# Designing a minibinder against a polyketide synthase carrier domain

The target is a phosphopantetheine-binding domain-containing polyketide synthase protein from Streptomyces, possibly represented here by just one domain.

Target sequence: MTVDQAVLDWLNTDPDWDLPETTTDGPLAADVTAPSAATLASASQAEREEIMFEYARAEVARSVGLSPAALDTERTLVSVGVGSMLGCELQYRLRDALGVAPELKEILMAKDTHALAGMLLAQLGYGG

Starting binder, 83 residues: PSKEEIIEISLGSLDNKVPYAVIRAIWEYFMRNPEAAQEVARLIKKIAEENKEEEGEEAEAKKLFLRLFAKDLEKIVEEAERQ

In silico complex, binder last:
Amino acid sequence: MTVDQAVLDWLNTDPDWDLPETTTDGPLAADVTAPSAATLASASQAEREEIMFEYARAEVARSVGLSPAALDTERTLVSVGVGSMLGCELQYRLRDALGVAPELKEILMAKDTHALAGMLLAQLGYGG
Amino acid sequence: PSKEEIIEISLGSLDNKVPYAVIRAIWEYFMRNPEAAQEVARLIKKIAEENKEEEGEEAEAKKLFLRLFAKDLEKIVEEAERQ
């Protein structure tokens, strides 16, 4: 069974489900700027790690309603408040901004914010 | 869709099999239908108990997702009861 197709069919035929109106992902109040491909390509590996860590910290903090400085980056993403819904939303934003994202299970099992940054770098081809 | 099907669809998020727009529609449905959220949360807990002996990385991911999903649904119910 193709889950994606069946779900799309349900959304189109079930009157109890409201489809989102034309999606306008307007600026969020706490927009986070992803590093560009050019910036990452010209950076050293140590610089890539720092740049991606700062981006990951900002995105996780936004997901749970904290400033980046307030986020405890040493805790698991789940323990700082990333649940199933916020995890899906985080994955979407990462994929939208960078073109890549970890699978949801990897986000929910990430040991800390550094692990998330490392997974993103690996998917962009800068892994170690 | 049945409650079991909604749970199965939501689990597809673990493997990128479900578009985010669909997941969001499911959550908006529960926000409008807290009785359904309560019933699905109860069903999720039953499924998790039935599978608690399953081992392996994939089984642990499913159990984690289900636990967090049920907690999200319970928050929806709690918010609705406060209003």

The site combines the target's N-terminal region, including Val7, Trp10 and Trp17, with helical stretches from Ser84 to Arg95 and around Leu104 and Leu108. All structures and binding outcomes described here come from computation, not measurement. Each variant is made from the best design so far and compared with it, and its edits are carried forward only if predicted binding improves.

## The Ser84 patch and the N-terminal region

The first variant, p.Ala61Gly/p.Asp72Ser, is computed to be unfavorable. In binder helix 4, Ala61 rests against target Lys105, and Asp72 hydrogen-bonds to the backbone of target Ser84 and Met85. The variant cannot be placed reliably; serine may be too short for those bonds, or glycine may loosen the helix.

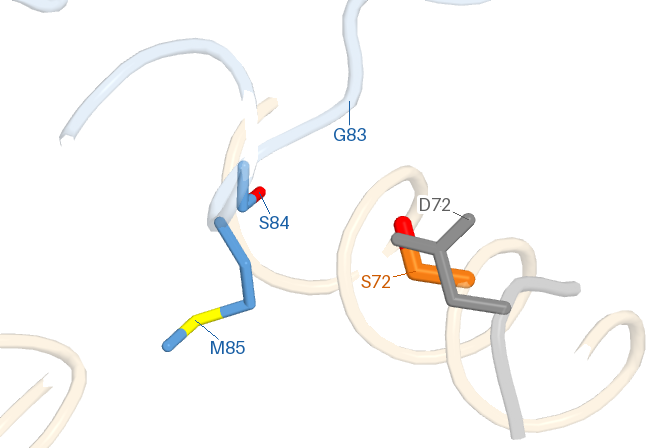
The p.Asp72Ser edit beside target Gly83, Ser84 and Met85, with the old side chain gray, the new one orange and target residues blue. Throughout, dashed lines are the polar contacts of just the one model drawn; the discussion ignores those that don't recur across predictions.

With p.Ile9Phe/p.Ser13Val, predicted binding is essentially unchanged. In binder helix 1, Phe9 loses isoleucine's contacts with target Val3 and Val7, while position 13 still only grazes the target. The binder shifts and its Phe30 meets target Trp10, perhaps compensating.

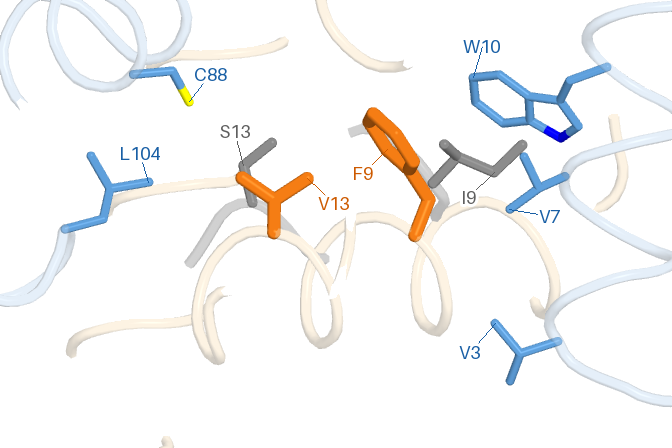
The p.Ile9Phe/p.Ser13Val edits with target Val3, Val7, Trp10, Cys88 and Leu104.

The pair p.Ala61His/p.Phe65Asp is predicted to be severely damaging. In helix 4, Ala61 touches target Lys105, and Phe65 lies against target Ser84, Leu104 and Leu108. No dependable binding arrangement emerges afterward. Burying a carboxylate among leucines is a plausible cause, although the bulkier histidine may contribute.

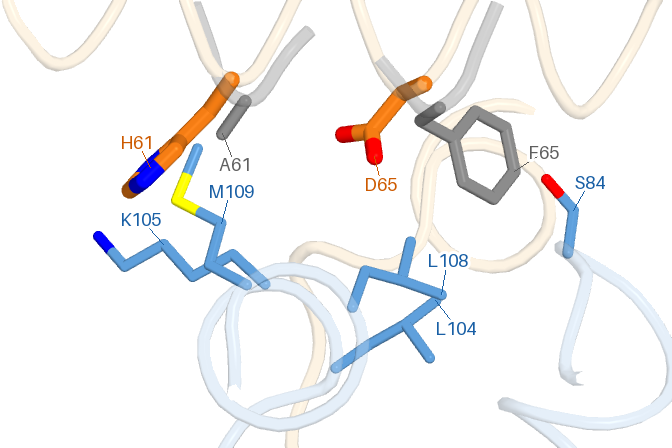
The p.Ala61His/p.Phe65Asp variant laid onto the earlier pose, near target Ser84, Leu104, Lys105 and Leu108.

The edit p.Arg32Lys is predicted to be tolerated. This helix 2 arginine only brushes target Asp18, so little seems lost when lysine keeps the charge without a lasting contact.

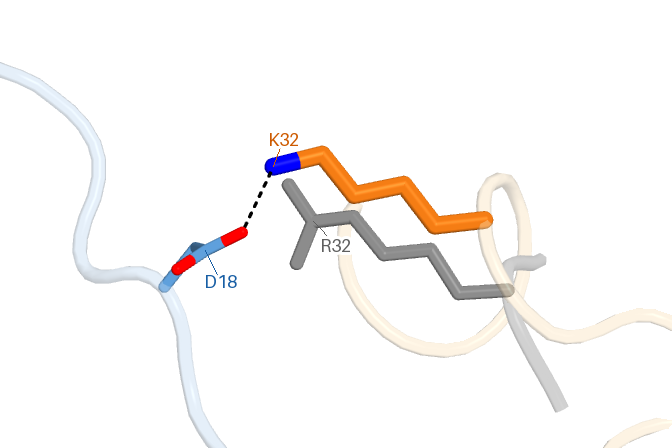
The p.Arg32Lys edit near target Asp18.

For p.Glu57Val, predicted binding stays about the same. Helix 4 gives up a marginal contact with target Met109, and binder Glu58 gains a salt bridge to target Lys105, without evident net benefit.

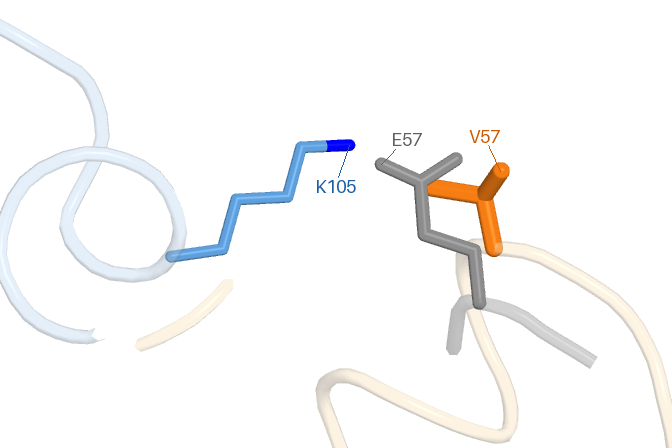
The p.Glu57Val edit near target Lys105.

The variant p.Trp27Phe/p.Lys45Ile is computed to be favorable and becomes the best design so far. Phe27 in helix 2 preserves packing against target Met85. In helix 3, where lysine had no stable partner, Ile45 meets target Val7 and Trp10, a sensible hydrophobic match. The binder also shifts, its Leu14 forming backbone hydrogen bonds with target Leu104 and Lys105, and neither edit can be credited alone.

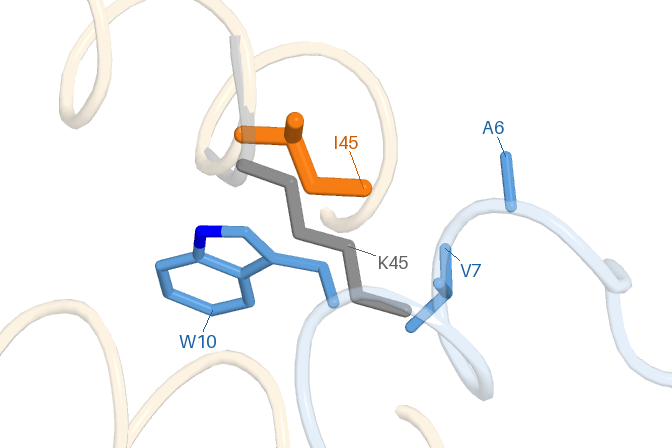
The p.Lys45Ile edit with target Ala6, Val7 and Trp10, the old binder laid onto the new pose.

## Around target Tyr92, Val78 and Leu11

Predicted binding is reduced by p.Tyr20Glu/p.Glu74Met. Tyr20 in helix 2 spans target Cys88, Glu89 and Tyr92, whereas glutamate holds only Tyr92. In helix 4, Met74 exchanges target Val3 for Val7 while keeping Leu8 and Leu11. Binder Leu14 also loses its backbone bonds to the target.

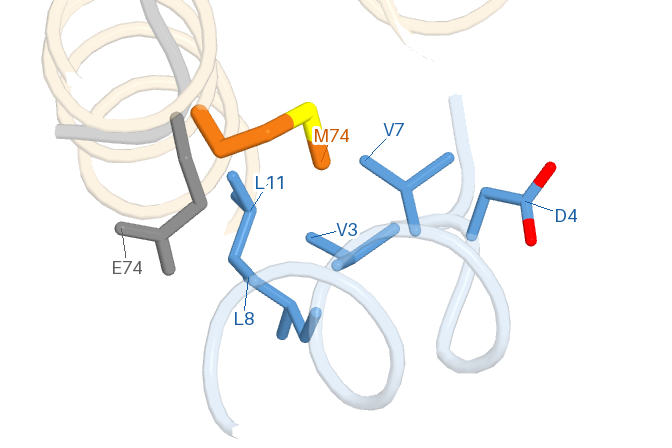
The p.Glu74Met edit among target Val3, Val7, Leu8 and Leu11.

The edit p.Leu68Phe is computed to be unfavorable. Leu68 in helix 4 fits among target Val78, Gly83, Ser84 and Leu108; phenylalanine retains only the first two. The rigid ring may displace the binder, since its Leu14 backbone bonds and the bond from its Asp72 to target Ser84 also disappear.

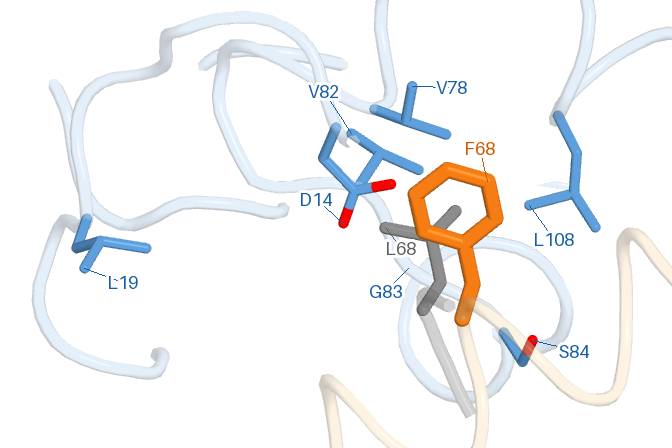
The p.Leu68Phe edit with target Val78, Gly83, Ser84 and Leu108.

With p.Glu53Asp, predicted binding is effectively unchanged. Neither acidic side chain engages the target from this binder loop.

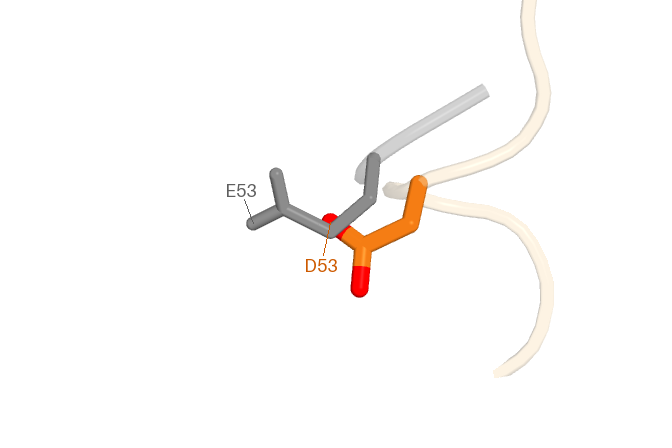
The p.Glu53Asp edit, with no target residue close enough to draw.

On its own, p.Glu74Met is predicted to be advantageous and is carried forward. Methionine again trades target Val3 for Val7 beside Leu8 and Leu11, a nonpolar patch that probably suits it better than a carboxylate. Binder Glu78 and Glu81 gain contacts with target Leu8 and Val3, respectively. This result points to p.Tyr20Glu as the liability in the earlier pair.

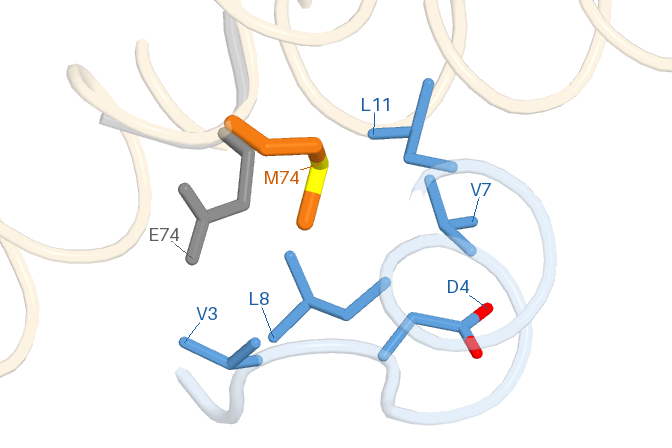
The p.Glu74Met edit beside target Val3, Val7, Leu8 and Leu11.

The variant p.Leu68Met/p.Glu81Lys sharply reduces predicted binding. In helix 4, Met68 loses target Leu108, while position 81 still touches target Val3 despite its reversed charge. Binder Asp72 again loses a bond to target Ser84. The parallel with Phe68 suggests that leucine's shape matters, although Lys81 may share responsibility.

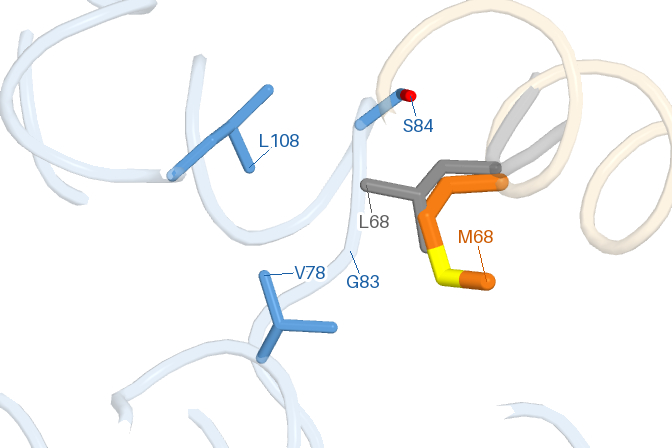
The p.Leu68Met edit with target Val78, Gly83, Ser84 and Leu108.

The combination p.Tyr20Asn/p.Leu64Ile is computed to be strongly unfavorable. Binder Asn20 hydrogen-bonds to target Cys88 and Gln91 but gives up tyrosine's packing against Met85, Cys88 and Glu89. In helix 4, Ile64 only skims target Trp17 and Leu108, where leucine sat closely. New polar bonds apparently cannot repay the lost packing.

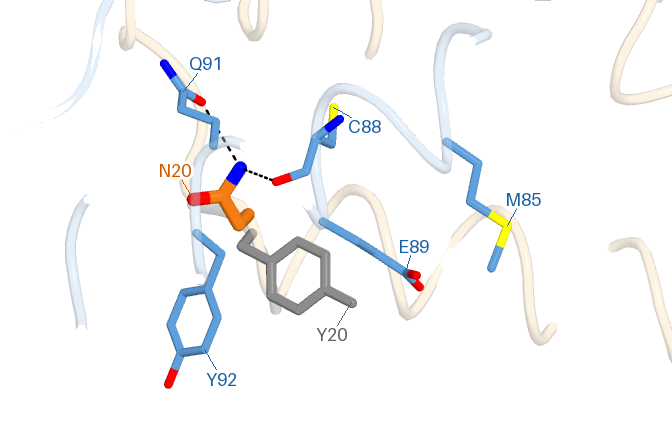
The p.Tyr20Asn edit with target Met85, Cys88, Glu89, Gln91 and Tyr92.

## Around target Met85 and Trp17

Predicted binding is improved by p.Lys62Arg/p.Ile76Met, and both helix 4 edits are kept. Position 62 has no lasting target contact before or after, and Met76 only just reaches target Met85. Elsewhere, binder Lys71 gains a hydrogen bond to the backbone of target Leu11, while binder Tyr20 leaves target Met85. These contacts do not clearly explain the gain.

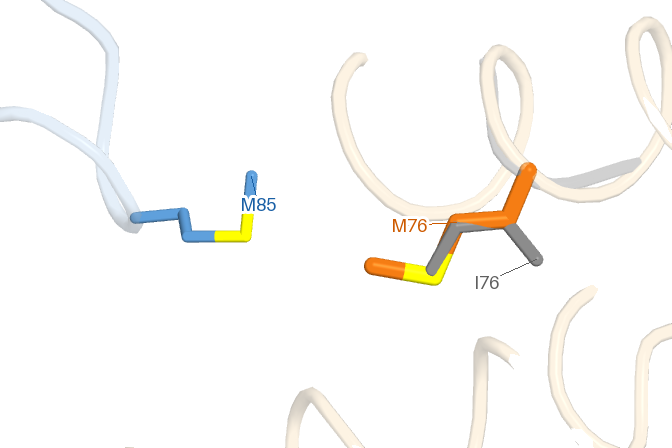
The p.Ile76Met edit near target Met85.

The variant p.Ala48Val/p.Leu64Arg is predicted to be damaging. Position 48 in helix 3 still touches target Trp10. Binder Arg64 replaces packing against target Trp17 and Leu108 with a salt bridge to Asp16 and a bond to the Leu108 backbone, while binder Arg67 loses its bonds to target Trp10 and Leu11. As with Ile64, lost leucine packing may be the cost.

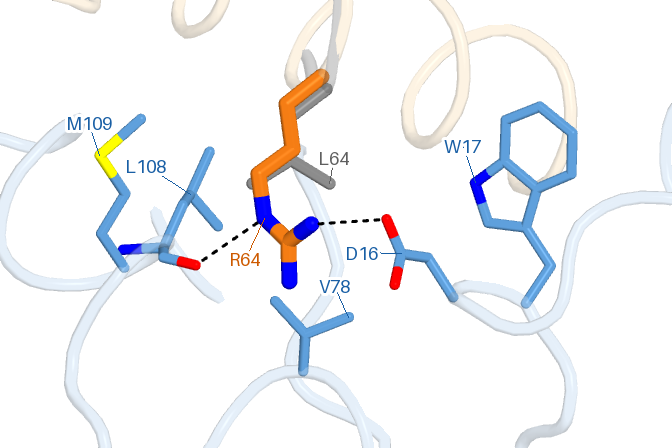
The p.Leu64Arg edit with target Asp16, Trp17 and Leu108.

The pair p.Lys52Ala/p.Lys71Gln is predicted to be tolerated. Binder loop position 52 remains out of contact. In helix 4, Gln71 still touches target Leu11 but loses lysine's backbone bond there and its contact with target Trp17, suggesting that both are dispensable.

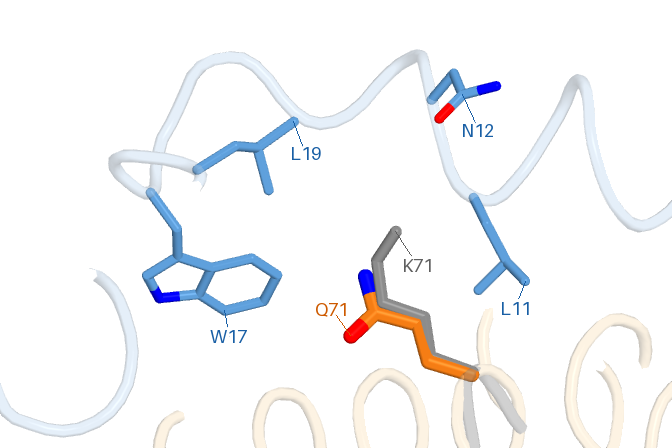
The p.Lys71Gln edit near target Leu11 and Trp17.

## The Cys88 and Leu104 face and the target's N terminus

With p.Ile23Glu/p.Phe30Leu, predicted binding is reduced. In helix 2, position 23 touches target Cys88 before and after, while neither residue at 30 engages the target. Charge at a packed site may be costly, though Leu30 could also alter the binder's fold.

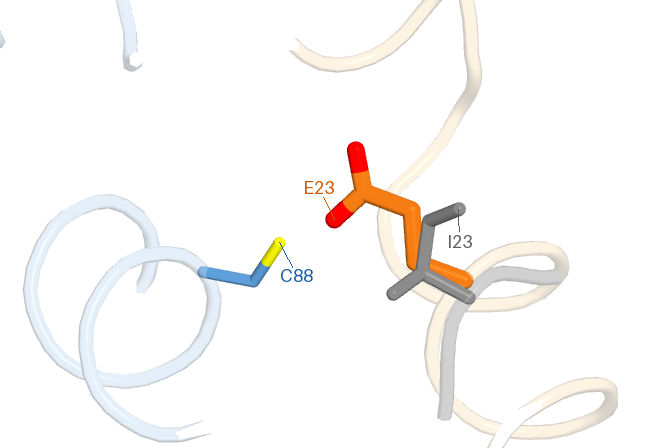
The p.Ile23Glu edit beside target Cys88.

The variant p.Phe69Arg/p.Glu78Asp is computed to be highly unfavorable. In helix 4, Arg69 hydrogen-bonds to target Ser84, which phenylalanine scarcely reached, but the shorter Asp78 loses target Val3 and Leu8. Binder Ile23 also parts from target Cys88, suggesting a wider disturbance of packing.

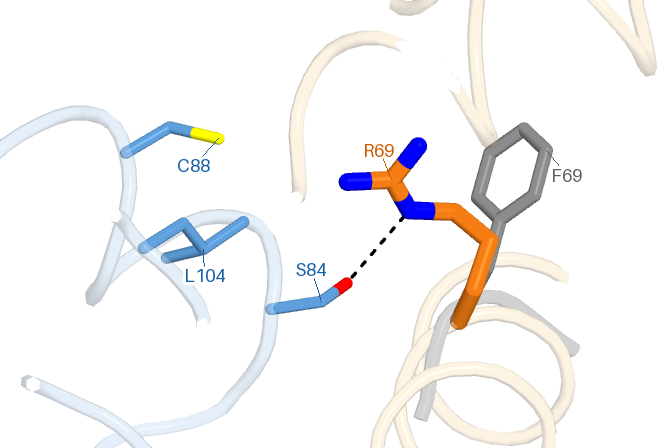
The p.Phe69Arg edit with target Ser84, Cys88 and Leu104.

Predicted binding is greatly reduced by p.Gln38His/p.Phe65Leu. Gln38 in helix 3 lies along the target's N terminus, bonding to the backbone of Thr2 and Asp4; histidine sustains none of this. Binder Leu65 touches target Leu108 instead of Ser84 and Leu104. Either change could account for the drop.

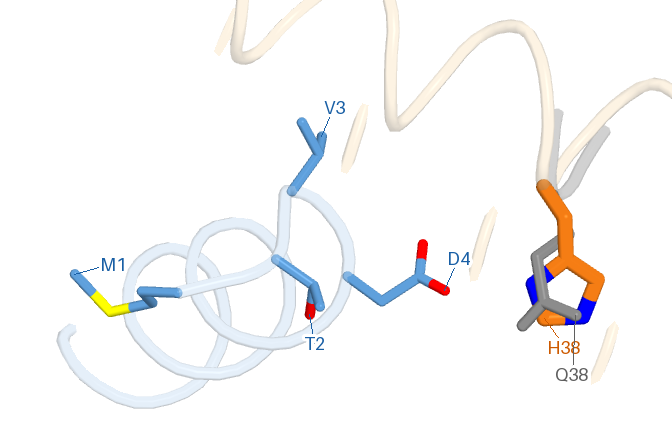
The p.Gln38His edit with target Met1, Thr2, Val3 and Asp4.

The pair p.Leu14Met/p.Phe65His is predicted to be very damaging. In helix 1, Met14 still touches target Lys105 but loses the backbone pairing and the packing against Leu104. Binder His65 hydrogen-bonds to target Ser84 and moves from Leu104 to Leu108. Uncovering target Leu104 from both sides may explain the result.

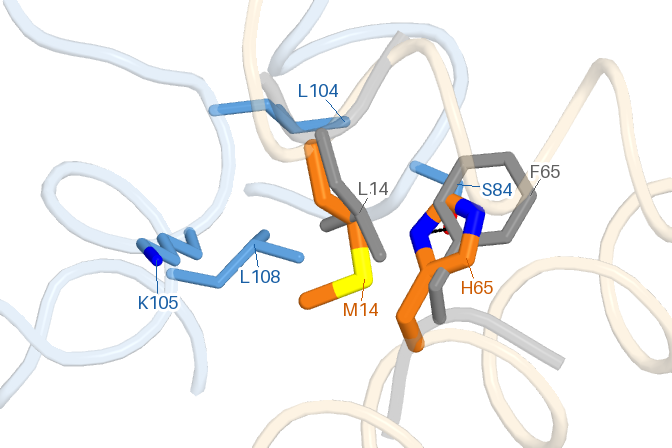
The p.Leu14Met/p.Phe65His edits with target Ser84, Leu104, Lys105 and Leu108.

## The whole interface

The best design overall carries p.Trp27Phe/p.Lys45Ile/p.Lys62Arg/p.Glu74Met/p.Ile76Met. Its predicted binding is greatly improved over the start, and its interface is modelled with confidence.

Final sequence: PSKEEIIEISLGSLDNKVPYAVIRAIFEYFMRNPEAAQEVARLIIKIAEENKEEEGEEAEARKLFLRLFAKDLMKMVEEAERQ

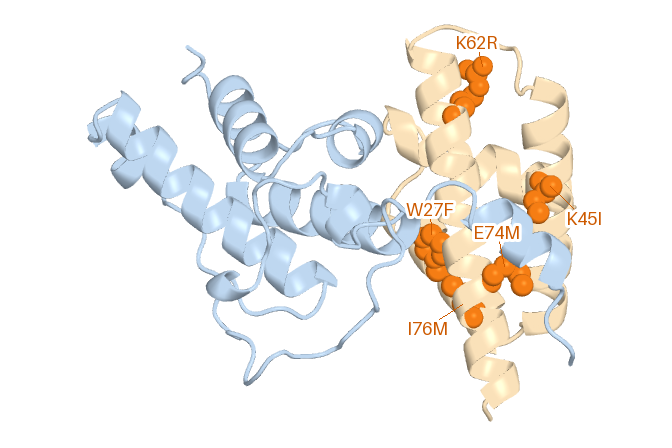
The final complex, with the target pale blue, the binder pale orange and side chains that differ from the start as orange spheres.

The predictions favor hydrophobic cover for the target's N-terminal helix: methionine at binder position 74, the only gain isolated by a single edit, and probably isoleucine at 45. Across the rest of the site, they favor keeping binder leucines at 14, 64 and 68, aromatic rings at 20, 27 and 65, and isoleucine at 23. Binder Gln38 and Asp72 supply hydrogen bonds to the target backbone. Most of these preferences are inferred from paired edits.

The changes to avoid, by these predictions, are introducing charge at packed binder positions 20, 23, 64 and 65, reshaping Leu68, and trading close nonpolar packing for extra hydrogen bonds or salt bridges.